Client: The target is a Lar family restriction alleviation protein from Betaproteobacteria, or one domain of it: MLNSRPYQSKPSTNDSEPQPCPKCGSKPEVTKAGSNRCWVQCSKFGKNGNCSAISQQGTTKKEAIVLWNKLK

The starting binder is this nanobody: QVQLVESGGGVVQPGRSLRLSCAASGFTFSSYNMGWYRQAPGKQRELVAYIWSGGGDSRYADSVKGRFTISRDNSKNTMYLQMNSLKPEDTAVYYCARYDIFYADVSYWGQGTQVTVSS

A model of the two together, with the target as the first chain:
């Protein structure tokens, strides 16, 4: 067994983890409706604090996170 | 030029219904996610309802869930808000909003339509 492959040492903020809300910095919420509709929204979405950040839908949570992480 | 024109506001008694319309022009309506916002006197503008560009899914502020329904007709370039079981706390100016594609922000606002719920 070759045991020379390095471990990834990068922080856990990779593409599989949602970034903080790009509008207000609040926690993101990965959300699912039904069996195949997923998106990410700001934890302040629909609440006081006047944030409107929400991603397009994906069919999986990972796809939704990728869509969210593309938002500026 | 982008235009968003709201209509259907008015003065109604608690428990009644209103239907708001937003007529859109100057852009490809079916390509954009849309929303309704409202602003009561002395308060911040707040999201009421959100609808994805295809019209197959929507989201609501907690305060209006089960009472309000957002919809869109992409063939008519029009978005709607059906408001049932209206309460005095729903009194506000209601705004049509178009979301940006790349930024987590609204890119255009309508002029607003007044809704007043009073006995």
């Amino acid at each position: 067994m070759l045991n020379s492959r390095p471990y990834q040492s990068k922080p856990s903020t990779n593409d599989s983890e949602p970034q903080p809300c790009p509008k207000c910095g609040s926690k993101p919420e990965v959300t699912k409706a039904g069996s195949n509709r997923c998106w990410v929204q700001c934890s302040k979405f629909g609440k006081n604090g006047n944030c409107s950040a929400i991603s397009q839908q994906g069919t999986t949570k990972k796809e939704a996170i990728v869509l969210w992480n593309k938002l500026k | 030029q982008v235009q968003l024109v709201e209509s259907g506001g008015g003065v109604v008694q608690p428990g009644r219904s209103l239907r708001l319309s937003c007529a859109a022009s100057g852009f490809t309506f079916s390509s954009y996610n849309m929303g309704w916002y409202r602003q009561a006197p002395g308060k911040q503008r707040e999201l009421v309802a959100y609808i994805w560009s295809g019209g197959g899914d929507s989201r609501y502020a907690d305060s209006v869930k089960g009472r309000f329904t957002i919809s869109r007709d992409n063939s008519k370039n029009t978005m709607y808000l059906q408001m049932n079981s209206l309460k005095p706390e729903d009194t506000a100016v209601y705004y049509c909003a178009r979301y940006d594609i790349f930024y987590a922000d609204v890119s255009y606002w309508g002029q607003g339509t007044q809704v007043t719920v009073s006995s």

Where do they meet?

Consultant: All structures and outcomes here are computed, not measured. Numbering runs sequentially along each chain, without an antibody scheme. The binder's CDR2 loop covers target Trp39, Phe45 and Ile54 and reaches target Arg37. CDR3 lies against target Lys23, Ala53 and Lys72. In the binder's framework, Tyr37 hydrogen-bonds to target Ser52, Leu47 touches target Phe45, and Asp62 pairs with target Lys47.

Client: The first trial combines Asp57Glu and Ala104Ser. Binder Asp57 forms a salt bridge with target Arg37 and a hydrogen bond with target Gln57. Ala104 touches target Ala53 and shares a backbone hydrogen bond with target Lys72.

Consultant: The pair is predicted to be severely damaging, leaving no reliable binding geometry. A longer acid may fit poorly beside Arg37, or serine's hydroxyl may be costly to bury.

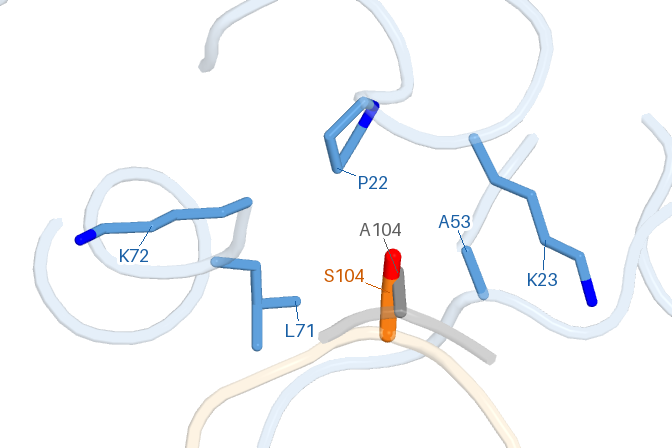
Ala104Ser is shown near target Ala53 and Lys72, with the old side chain gray, the new one orange and target residues blue. Here and below, any dashes link polar atoms that lie close in one sampled model; the discussion ignores those that don't recur across predictions.

Client: What about Arg59Asn with Phe102Met? Binder Arg59 rests against target Trp39 and Phe45, close to the like-charged target Arg37. Phe102 bonds to target Lys72, backbone to backbone.

Consultant: This ranks lower. Met102 keeps the backbone bond, while Asn59 retains Phe45 and hydrogen-bonds to target Gln41 but loses Trp39. Relieving the charge repulsion apparently does not guarantee a gain.

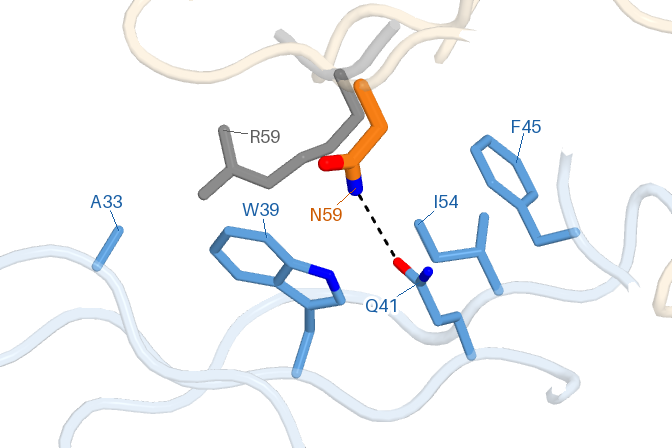
Arg59Asn is shown with target Trp39, Gln41 and Phe45.

Client: And Arg59Thr at that same position, together with Asp105Glu? Binder Asp105 lies against target Lys23 in a salt bridge.

Consultant: These are predicted to be tolerated, without gain, so the working design remains the starting sequence. Glu105 preserves the salt bridge, and Thr59 touches only Phe45. Binder Tyr99 gains hydrogen bonds to the target backbone, perhaps offsetting those lost by binder Trp52 and Phe102. Losing this Trp39 contact is therefore not always costly.

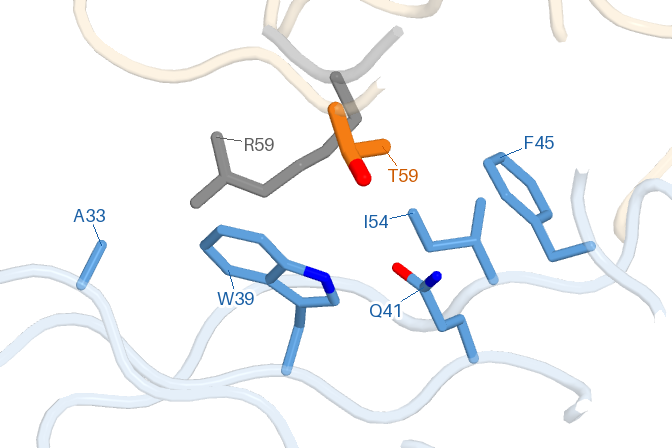
Arg59Thr appears beside target Trp39 and Phe45.

Client: What happens with Tyr50Arg and Tyr103Met? Binder Tyr50 sits on target Phe45 and Ile54, and Tyr103 on target Lys72.

Consultant: The variant is expected to be a much weaker binder, and it cannot be placed with confidence. A charge against the hydrophobic Phe45 and Ile54 is a plausible cause, though removing the ring at 103 may contribute.

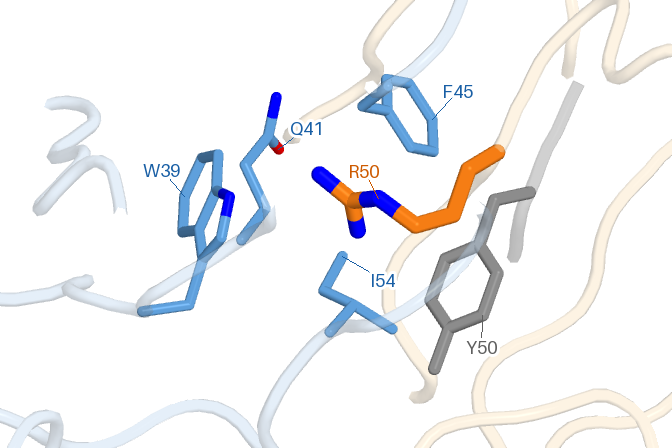
Tyr50Arg is drawn with target Phe45 and Ile54.

Client: How about Trp52Tyr with Phe102Tyr? Binder Trp52 contacts target Trp39, Ile54, Gln56 and Gln57, and hydrogen-bonds to the backbone of target Ser55. Phe102 has its bond to target Lys72.

Consultant: The modelled interface deteriorates. Tyr52 gains a hydrogen bond to Trp39 but loses Ser55 and Gln56. Tyr102 keeps its backbone bond to Lys72, while binder Ala104 loses its own. The hydroxyl at 52 may be unwelcome on this largely nonpolar surface.

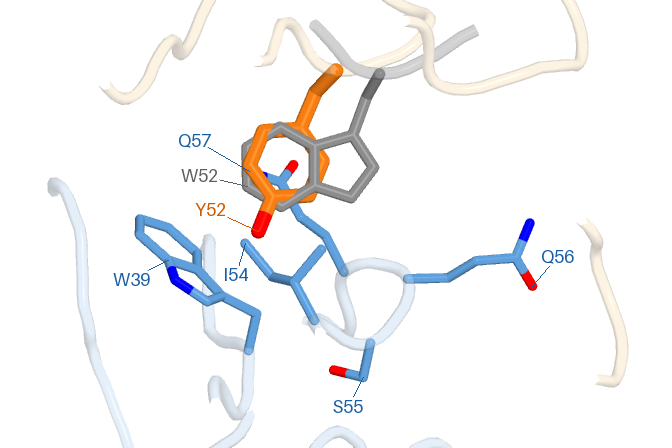
Trp52Tyr is shown among target Trp39, Ile54, Ser55 and Gln57.

Client: Next come Phe102Ile and Ala104Val. Both original residues bond to the backbone of target Lys72, and Ala104 also meets target Ala53.

Consultant: The ranking is essentially unchanged, and neither substitution is kept. Ile102 adds packing against Lys72. Val104 reaches target Pro22, Lys23, Ala53 and Leu71 but loses its backbone bond, and binder Asp105 packs less against Lys23. These gains and losses may cancel.

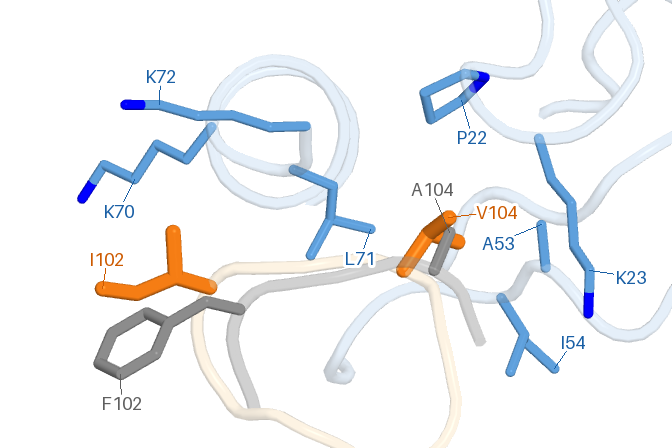
Ala104Val and Phe102Ile appear with target Pro22, Ala53, Leu71 and Lys72.

Client: What of Trp52Val with Phe102Leu, changing the ring on target Trp39 and Ile54 and the residue bonded to target Lys72?

Consultant: They are predicted to weaken binding greatly, and no dependable complex emerges. Since the similar isoleucine is tolerated at 102, suspicion falls on Val52, which is probably too small to cover the same surface as a ring.

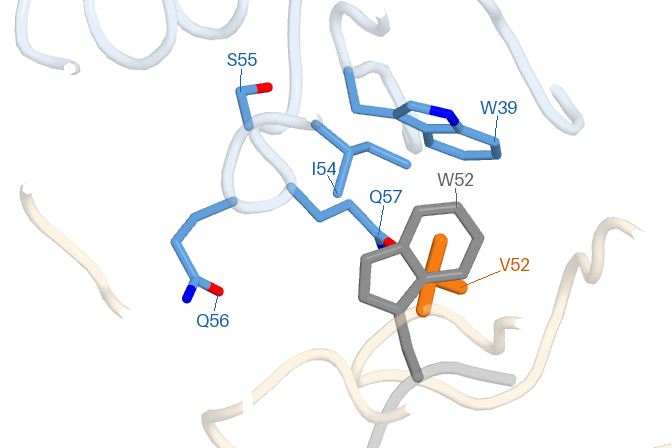
Trp52Val is drawn beside target Trp39, Ile54 and Gln57.

Client: And Arg59Lys with Tyr99Leu? Binder Arg59 lies on target Trp39 and Phe45, while Tyr99 touches target Ser52.

Consultant: A weaker binder is expected. Lys59 retains only Phe45, Leu99 makes no consistent contact, and binder Ala104 loses its backbone bond. Threonine at 59 also gives up Trp39 without a net penalty, so the loss of Tyr99 may matter more.

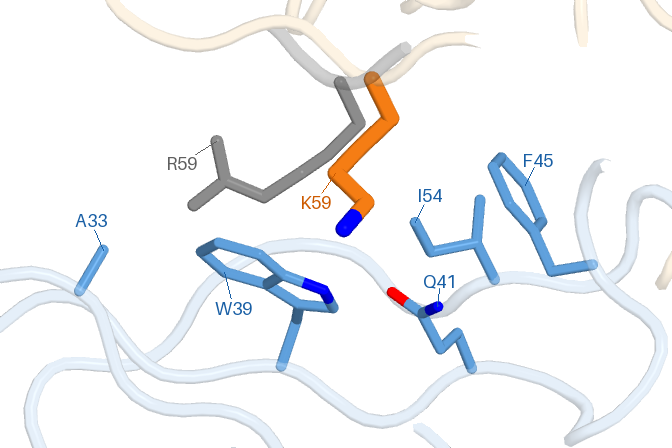
Arg59Lys is shown near target Trp39 and Phe45.

Client: How do Tyr50Asn and Asp57Gln fare? Binder Tyr50 covers target Phe45 and Ile54, and Asp57 engages target Arg37 and Gln57.

Consultant: The pair ranks lower. Asn50 loses Ile54. The binder's new glutamine touches target Ala33 and Trp39 but makes neither the salt bridge nor the hydrogen bond. New hydrogen bonds from binder Asn33 and Gly56 seem insufficient to repay the lost charge pairing and hydrophobic cover.

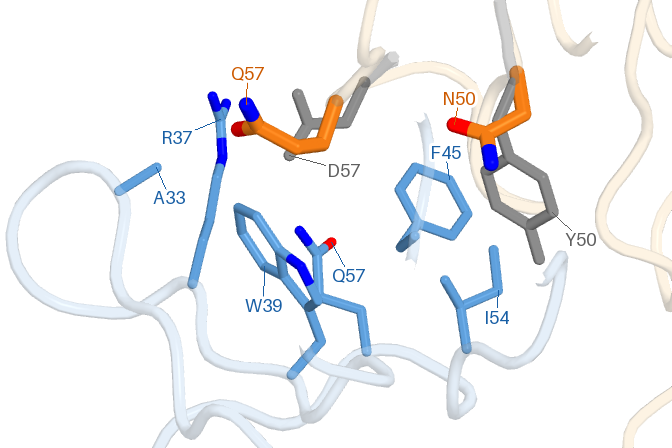
Asp57Gln and Tyr50Asn appear with target Arg37, Trp39, Phe45 and Ile54.

Client: What about Trp52Phe with Ala104Pro? Binder Trp52 spans target Trp39 and Ile54 through Gln57, and Ala104 meets target Ala53 and Lys72.

Consultant: This combination is predicted to be tolerated, with no advantage, and is not carried forward. Phe52 holds Trp39, Ile54 and Gln57, suggesting that a smaller ring suffices. Pro104 touches target Pro22, Ala53 and Leu71, which may compensate for its lost backbone bond; proline has no amide hydrogen to donate.

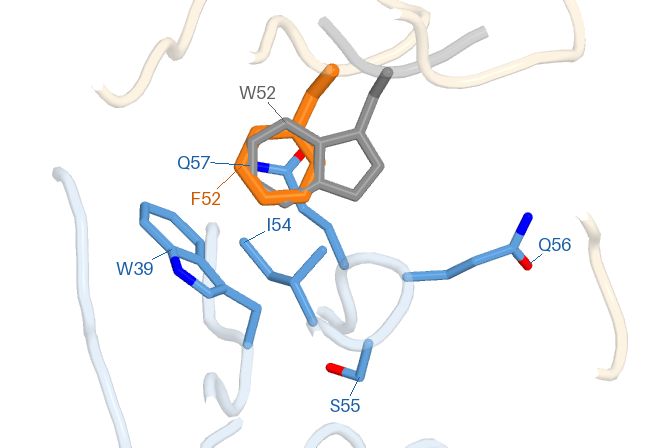
Trp52Phe is drawn with target Trp39, Ile54 and Gln57.

Client: And Asp57Phe with Val106Thr? Binder Asp57 pairs with target Arg37, whereas Val106 has no persistent target contact.

Consultant: Binding is predicted to weaken, with the arrangement too uncertain to describe. Loss of the salt bridge is the likelier cause. Since the glutamate variant also ranks lower, both charge and length may matter at 57.

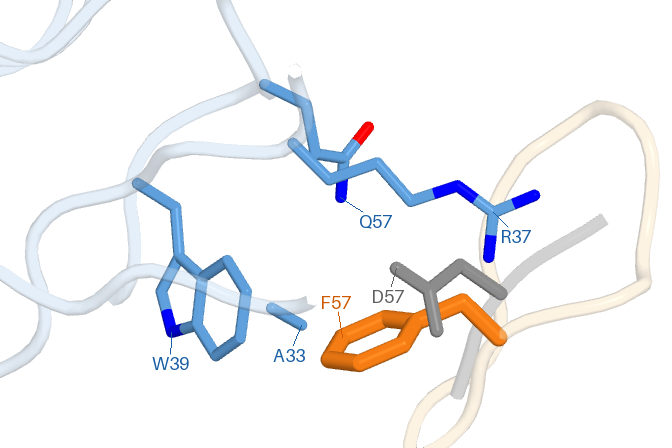
Asp57Phe is shown beside target Arg37, Trp39 and Gln57.

Client: What happens when Trp52Phe comes with Phe102Arg? Again, binder Trp52 lies over target Trp39 and Ile54, and Phe102 bonds to target Lys72.

Consultant: The modelled interface improves, and this becomes the working design. Phe52 contacts target Trp39, Ile54 and Gln57. Arg102 keeps the backbone bond, although binder Ala104 loses its own. The contacts do not explain the gain, and neither substitution can take sole credit.

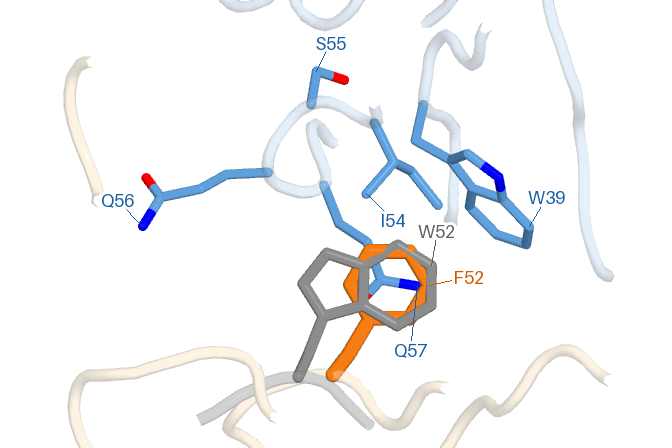
Trp52Phe appears among target Trp39, Ile54, Gln56 and Gln57.

Client: From there, what do Phe52Tyr and Ala104Tyr do? Binder Phe52 has the contacts just described, and Ala104 now touches only target Ala53.

Consultant: The variant ranks far below the working design. Yet Tyr52 recovers target Ser55 and Gln56, and Tyr104 spreads over target Pro22, Lys23, Ala53, Leu71 and Lys72. More contact need not mean a better fit: burying either hydroxyl may cost more than the packing returns.

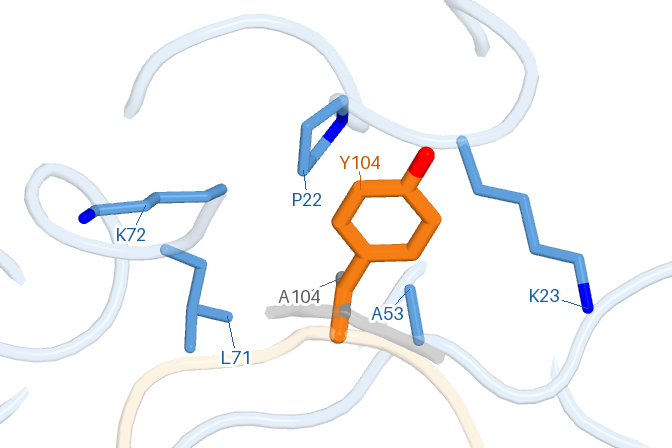
Ala104Tyr is drawn with target Pro22, Lys23, Ala53 and Leu71.

Client: How about Ile101Pro with Ala104Val? Binder Ile101 only grazes target Gln56 and Leu71, while Ala104 rests on target Ala53.

Consultant: Together they are predicted to strengthen binding, and both join the working design. Pro101 settles against Gln56. Val104 contacts target Pro22, Lys23, Ala53 and Leu71 and regains the backbone bond to target Lys72. Proline may stiffen the loop in a shape that suits valine, whose earlier pairing brings no net gain.

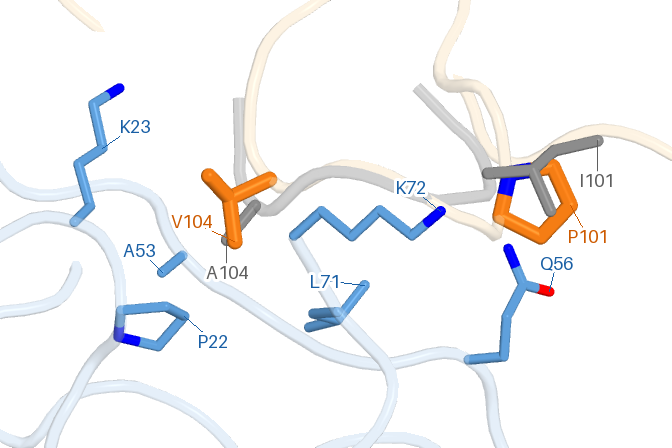
Ala104Val and Ile101Pro are shown with target Pro22, Ala53, Gln56 and Leu71.

Client: And Phe52Gln with Val104Asn? Binder Phe52 covers the target's Trp39 and Ile54 patch, and Val104 its Pro22, Ala53 and Leu71 patch.

Consultant: The modelled interface deteriorates sharply, and no trustworthy placement remains. Both substitutions bring polar amides to nonpolar surfaces, where they would probably shed water without finding good hydrogen-bond partners.

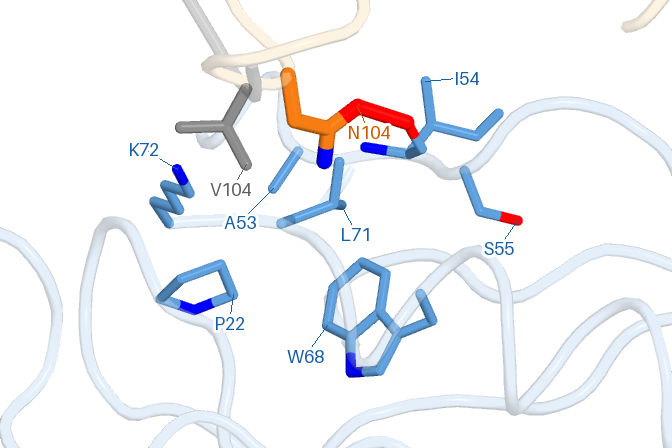
Val104Asn appears near target Pro22, Ala53, Trp68 and Leu71.

Client: What about Tyr50Met with Val104Phe? Binder Tyr50 touches target Phe45 and Ile54, while Val104 occupies its patch and bonds to target Lys72.

Consultant: This ranks about level, so the working design stands. Met50 keeps both contacts, suggesting that hydrophobic bulk can substitute for a ring there. Phe104 extends to target Trp68 but gives up the backbone bond. Its tolerance hints that size alone is not tyrosine's problem at 104.

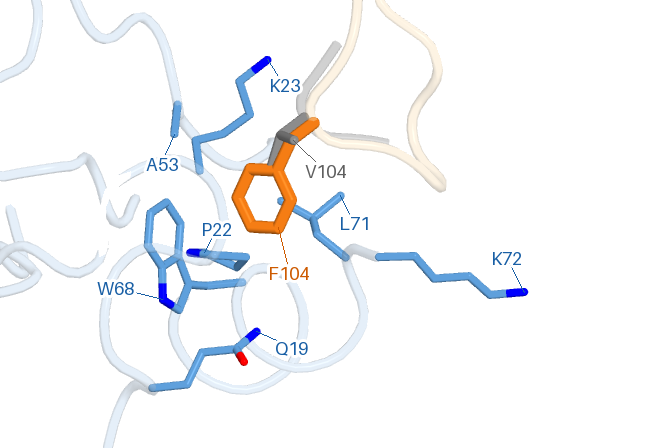
Val104Phe is drawn with target Pro22, Trp68, Leu71 and Lys72.

Client: Which design is best overall?

Consultant: The one carrying Trp52Phe, Ile101Pro, Phe102Arg and Ala104Val: QVQLVESGGGVVQPGRSLRLSCAASGFTFSSYNMGWYRQAPGKQRELVAYIFSGGGDSRYADSVKGRFTISRDNSKNTMYLQMNSLKPEDTAVYYCARYDPRYVDVSYWGQGTQVTVSS

It ranks far higher than the start, though confidence in its predicted interface is only moderate.

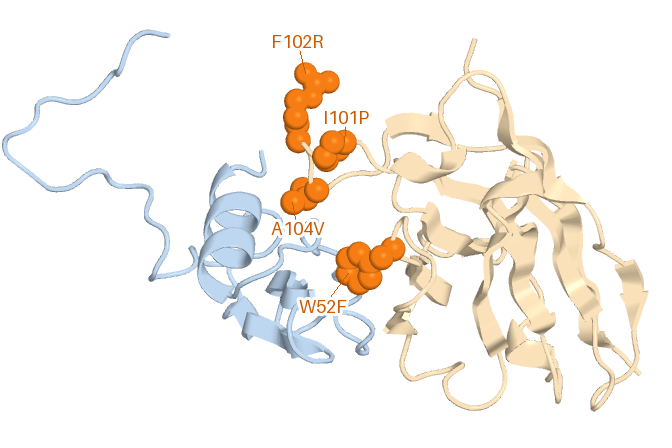
The final complex is shown with the target pale blue, the binder pale orange and the side chains that differ from the start as orange spheres.

Client: So what does this target want from a binder?

Consultant: Because the substitutions come in pairs, preferences at single positions are inferences. In CDR2, the predictions favor phenylalanine or tryptophan at 52 against target Trp39 and Ile54, tyrosine or methionine at 50 over target Phe45 and Ile54, and aspartate at 57 facing target Arg37.

In CDR3, they favor a nonpolar residue at 104 against target Pro22, Ala53 and Leu71, particularly valine alongside Pro101. Position 102 holds target Lys72 through its backbone and accepts varied side chains, with arginine in the best design. Either acid at 105 pairs with target Lys23. Binder Arg59, Tyr99 and Tyr103 are reasonable to retain, while the framework contacts remain untested.

The predictions argue against valine, glutamine or tyrosine at 52, arginine or asparagine at 50, hydroxyl or amide side chains at 104, and replacing Asp57. They favor covering the target's nonpolar patches with nonpolar side chains while preserving the neighboring salt bridges.